User: The target is the UPF0147 protein ENI52_05330 from Thermoplasmata.

Target sequence: MKDEDLKKVFKMLDELSNDISVPRNIRRKAEEAKNILTGKEEPIDVRIASIISMFEELLSDPNIPTHGRTAIYYIISSLDSLTTS

Starting nanobody, numbered sequentially: QVQLQESGGGLVQAGGSLRLSCAASGYTGIFDSMGWYRQAPGKEREFVAAIDYDGRTLYADSVKGRFTISRDNAKNTVYLQMNSLKPEDTAVYYCAAIGDGEDNEMYWGQGTQVTVSS

Structure prediction before any mutation:
């Protein structure tokens, strides 16, 4: 179950990292998040928390277009549901 | 100071065509990408199309096959050819550009009205 949800999040991150309609910083952070998810240096819950924190910081930028902001919310929500309990 | 100026908007009958242009001034370099957004009254601004410096394009599903984006890097200008226009395409169309720097810079035009009558 969690493996399938992680693959969904990875796909969302991959799509965001290739979305030329969003600023470059957002695309780079999505690529970094993909690398964190597939990394093995930390436990998965620590890696997920790191990605959530990174993306929450991006949401403070008023210049993000609406569809990019929506994609970030979906990614955070999906990751947050994986760390429940 | 970076400025984006749209032109080519207007009133057109359903099934008709319009070509939007957006010229940039005050920017040194080539934008990473340029594109178009639109906003109908009472709605949020939505993505329409984008094109990067390599010519890769991205379209919203609602305009695929009807709209074509292109750019002239030498003129820092982006174009939107809109064919088979529908009343639901009625909106203010905004030009947008993403800078080629490391900062998260996105520039916006003032908008041009497109009205499609049925």

Advisor: All structures and binding effects here come from computation rather than measurement.

User: What happens with I98→G and M106→Y, both in the binder's CDR3?

Advisor: This mutant is predicted to bind about as tightly as the starting design, which stays the parent. Glycine gives up the packing of I98 against target S21, V22 and P23. Tyrosine keeps methionine's contacts with target P23 and P65 and adds a hydrogen bond to the backbone of S21. The gain may offset the loss, though neither mutation is tested alone.

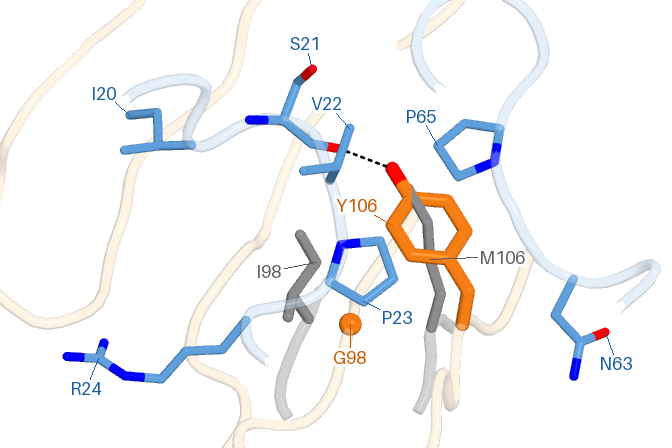
I98→G and M106→Y near target S21, V22, P23 and P65, with old side chains gray, new ones orange and target residues blue. These views use one predicted model apiece and draw its polar contacts as dashes; only those that persist from model to model count as bonds in the text.

User: How about L58→K in CDR2 with E102→D in CDR3?

Advisor: The pair is predicted to be helpful, and this mutant becomes the parent. Lysine's long chain still lies against target I20, as leucine did, while its positive tip forms a salt bridge with target D19. E102 only grazed target R28, whereas D102 hydrogen-bonds to it through its backbone. Either change could account for the gain.

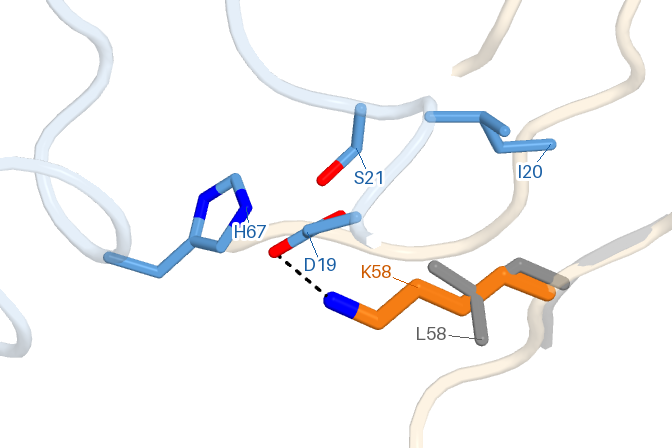
L58→K beside target D19 and I20.

User: And I51→K with K58→D, both in CDR2?

Advisor: Together they are predicted to be harmless but no improvement, so the parent stays. Binder position 51 hardly reaches target I20 with either side chain. D58 keeps its contact with I20 but replaces the salt bridge with a like charge near target D19. New contacts elsewhere, including a hydrogen bond from binder R56 to the backbone of target N18, may compensate. The salt bridge therefore looks dispensable.

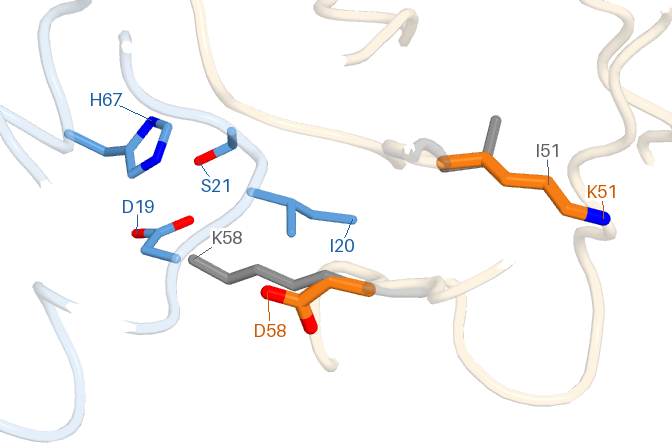
K58→D and I51→K, with target D19 and I20.

User: What does D52→S do in CDR2?

Advisor: It is predicted to tighten binding, and it is carried forward. Both side chains rest against target I20, and binder N104 gains a hydrogen bond to target N25. A small, neutral serine is plausibly a better neighbor for isoleucine than a carboxylate, which is costly to shield from water.

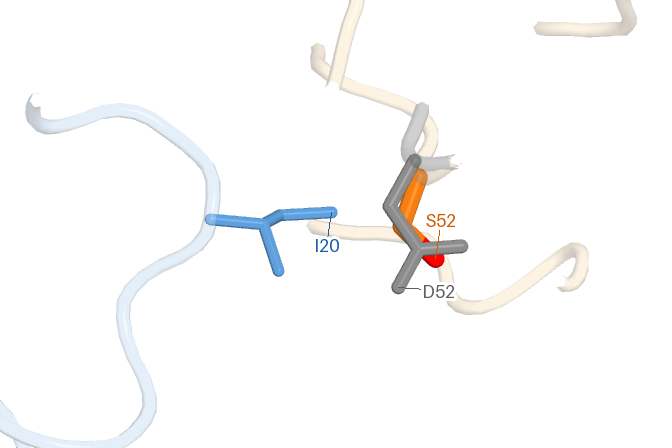
D52→S next to target I20.

User: What about A50→L, in the same loop?

Advisor: This mutant is predicted to bind far more weakly and is set aside. In the parent, alanine's methyl group fits against target I20 and S21. With leucine, no reliable binding arrangement emerges, so its contacts cannot be described. The likely explanation is too little room for a larger side chain.

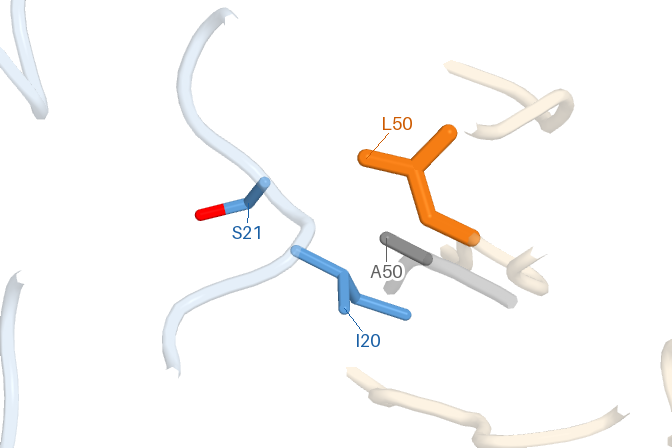
A50→L with target I20 and S21.

User: How does N104→V in CDR3 fare?

Advisor: It is predicted to be harmful, so asparagine stays. N104 touches target P23 and D61 and hydrogen-bonds to N25 and D61. Valine sits against target P23, N25 and N63, but its side chain cannot form hydrogen bonds. This largely polar patch seems to favor an amide over hydrophobic contact alone.

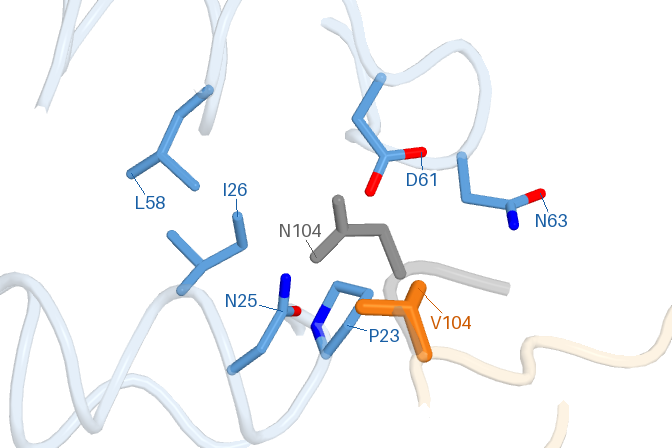
N104→V among target P23, N25, D61 and N63.

User: What is the effect of I98→L in CDR3?

Advisor: The mutant is predicted to bind more weakly than the parent. Leucine meets the same target residues as isoleucine: S21, V22 and P23. Around it, however, binder S33 loses its packing against target I20 and binder M106 loses target P23, while some hydrogen bonds appear elsewhere. Moving the side chain's branch point may disturb how its neighbors fit.

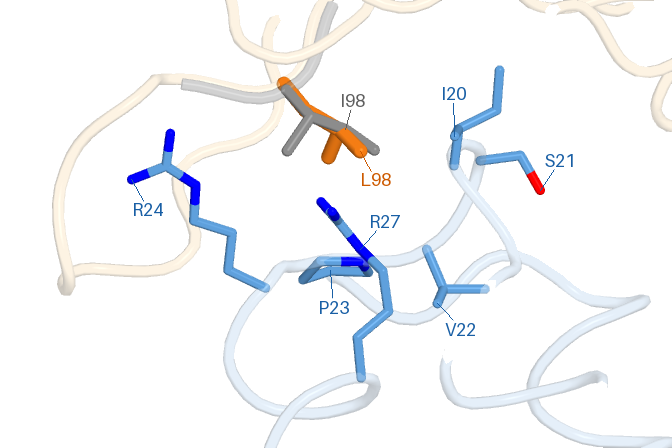
I98→L against target S21, V22 and P23.

User: And S52→P in CDR2?

Advisor: Proline is predicted to be very harmful here, and serine is kept. The contact with target I20 survives, but binder S33 no longer packs against I20, K58 loses its packing against target D19, and N104 loses its hydrogen bond to target N25. Proline restricts the backbone and has no amide hydrogen, so it may distort the loop.

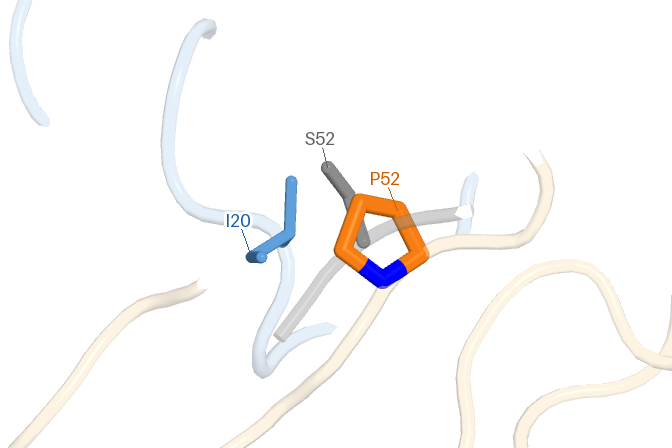
S52→P beside target I20.

User: What does A50→P do?

Advisor: Weaker binding is predicted, and the parent is unchanged. Like alanine, proline touches target I20 and S21, but the binder's framework residue Y37 loses its packing against target H67. The penalty is smaller than with leucine, which fits a cramped site, although proline's backbone constraints could also contribute.

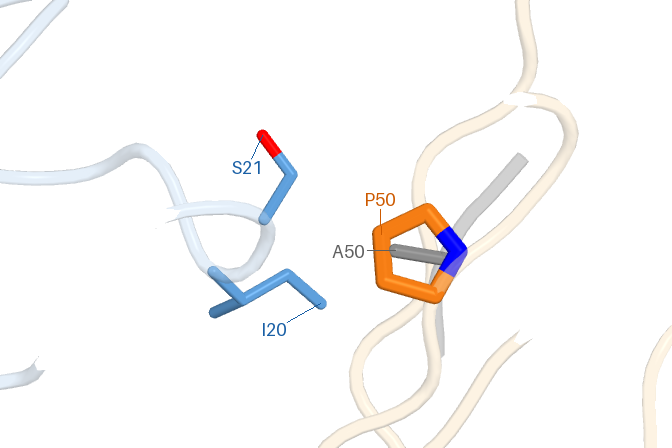
A50→P near target I20 and S21.

User: How about E105→K in CDR3?

Advisor: This mutant is predicted to bind more tightly and takes over as the parent. Its direct contacts do not explain why, since both side chains only brush target P23 and N63. Elsewhere, binder Y37 gains a hydrogen bond to target H67, N104 packs against target I64 and M106 reaches H67, while binder F47 loses H67 and A50 loses target S21. The charge reversal may act indirectly, by changing how CDR3 settles.

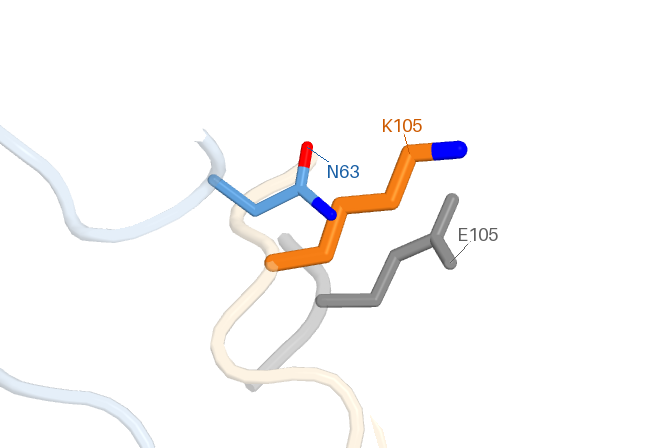
E105→K with target N63.

User: What happens with I98→M?

Advisor: It is predicted to be harmful and is dropped. Methionine covers target S21, V22 and P23 just as isoleucine does, and hydrogen bonds even appear elsewhere, so the contacts offer no clear cause. Taken with the leucine result, this suggests that isoleucine's stiffer, beta-branched shape matters beyond its hydrophobicity.

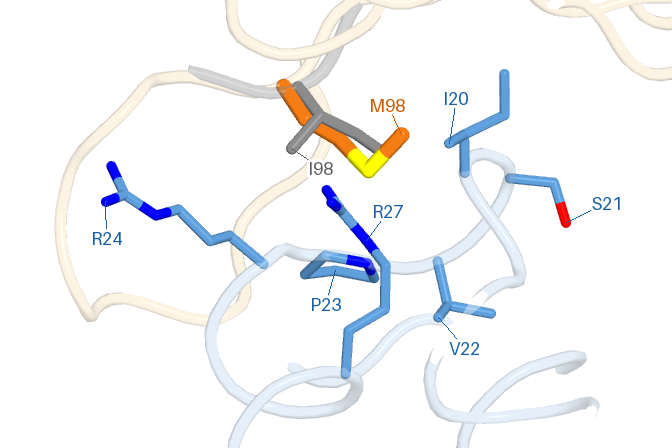
I98→M against target S21, V22 and P23.

User: And D102→H together with M106→F, in CDR3?

Advisor: The combination is predicted to bind much more weakly, so neither is kept. The parent's D102 forms a salt bridge with target R28, while histidine finds no stable partner. Phenylalanine retains methionine's contacts with target P23, P65 and H67. Binder D100 also loses its backbone hydrogen bond to target R24, and N104 loses its bond to D61. The loop's polar attachments appear to suffer, but the two mutations cannot be separated.

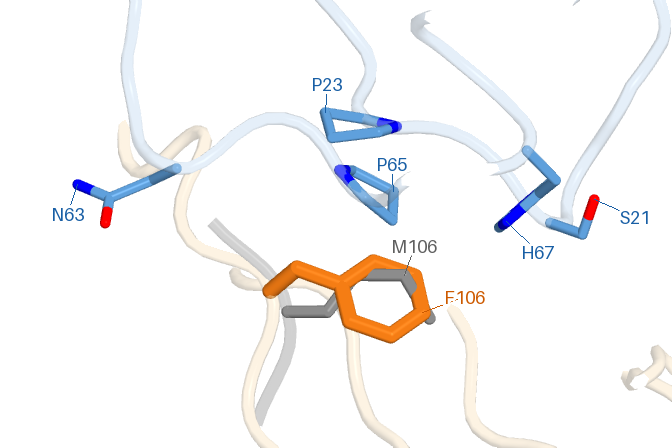
M106→F near target P23, P65 and H67.

User: What about M106→D on its own?

Advisor: A large loss of binding is predicted, and methionine stays. M106 lies across target P23, P65 and H67, whereas the aspartate mutant yields no dependable model of the complex. A short, charged side chain is probably a poor match for the nonpolar rings of two prolines.

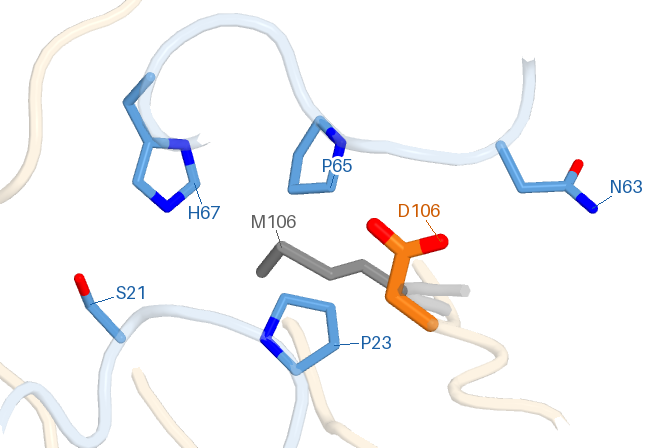
M106→D overlaid on the parent's pose, with target P23, P65 and H67.

User: How does S33→N in CDR1 turn out?

Advisor: It is predicted to be strongly harmful and is not adopted. Asparagine keeps serine's hydrogen bond to the backbone of target I20 and adds packing against that residue. Next door, binder D32 trades its packing against target R24 for a salt bridge. These shifts hardly explain so large a penalty, though the bulkier amide may crowd the site.

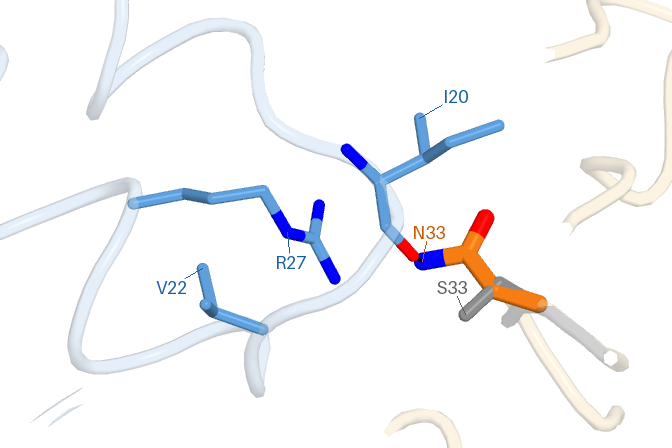
S33→N with target I20, V22 and R27.

User: What about D32→E in CDR1 with D100→E in CDR3?

Advisor: This mutant is predicted to bind more weakly, so both aspartates remain. E32 keeps the packing against target R24 and the salt bridge with R27, and adds a salt bridge with R24. E100 scarcely meets R24, losing the backbone hydrogen bond that D100 made. Binder Y37 also loses its hydrogen bond to target H67, and K58 its contact with I20. Whichever mutation is responsible, the extra salt bridge does not make up the difference.

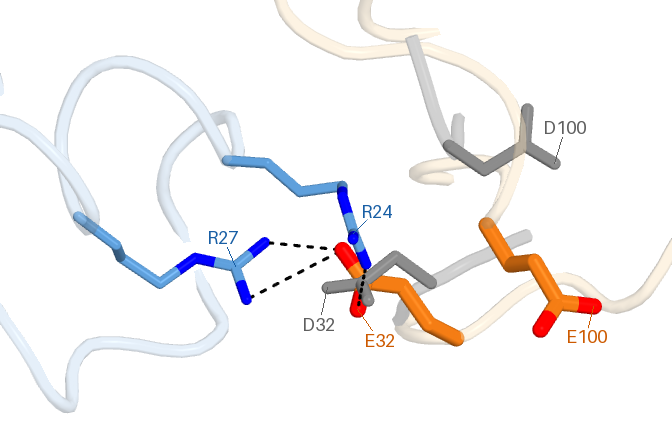
D32→E and D100→E beside target R24 and R27.

User: And I98→W with M106→Q?

Advisor: The pair is predicted to be very harmful, leaving the parent in place. Tryptophan keeps isoleucine's contacts, extends to target P65 and hydrogen-bonds to the backbone of S21. Glutamine only skims target N63 and P65, giving up methionine's packing against P23, P65 and H67. The large ring may displace its neighbor, or polar glutamine may suit the prolines poorly.

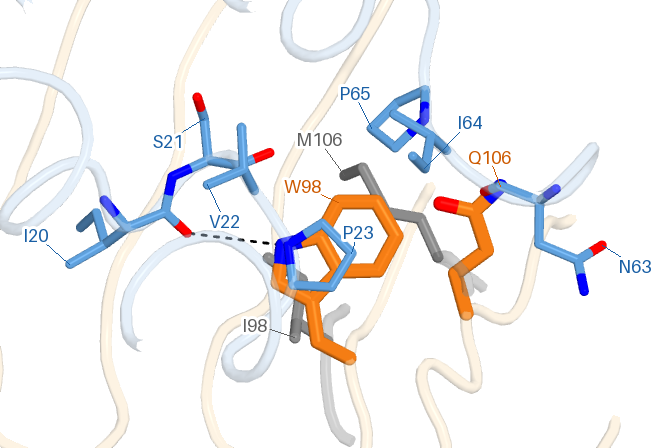
I98→W and M106→Q around target S21, P23, N63 and P65.

User: Which design comes out best overall?

Advisor: The best carries D52→S, L58→K, E102→D and E105→K. It is predicted to bind far more tightly than the starting nanobody, with moderate confidence in the modelled interface.

Its sequence is: QVQLQESGGGLVQAGGSLRLSCAASGYTGIFDSMGWYRQAPGKEREFVAAISYDGRTKYADSVKGRFTISRDNAKNTVYLQMNSLKPEDTAVYYCAAIGDGDDNKMYWGQGTQVTVSS

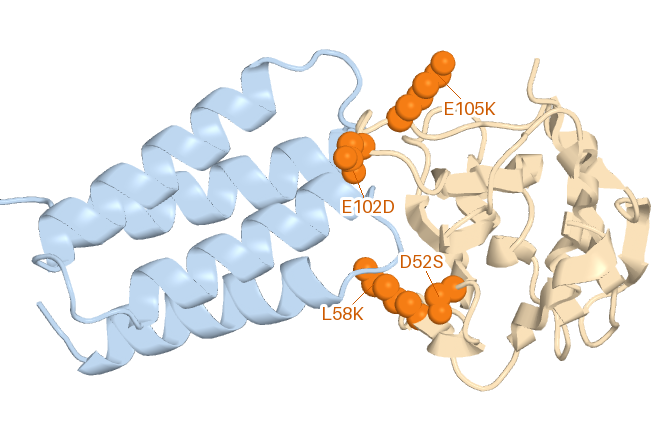
The whole final complex, with the target pale blue, the binder pale orange and side chains that differ from the start as orange spheres.

User: What does this target want from a binder?

Advisor: The predictions favor a close fit around the target loop from D19 to P23. Near target I20, that means small residues at binder positions 33, 50 and 52: serine, alanine and serine. Binder framework residues Y37 and F47 meet target S21, with Y37 also bonding to H67. Isoleucine is preferred at binder position 98, over target S21 to P23, and methionine suits position 106, over target P23, P65 and H67. Glycine and tyrosine at those two positions are tolerated as a pair.

Around this center, the favored design uses polar partners: binder D32 for target R27, the D100 backbone for R24, D102 for R28, and N104 for N25 and D61. Lysine is favored at binder position 105, apparently indirectly, while the salt bridge from binder K58 to target D19 seems optional.

The predictions argue against added bulk at binder positions 33 and 50, proline at 50 or 52, leucine or methionine at 98, valine at 104 and aspartate at 106. An extra contact alone is no assurance of tighter predicted binding.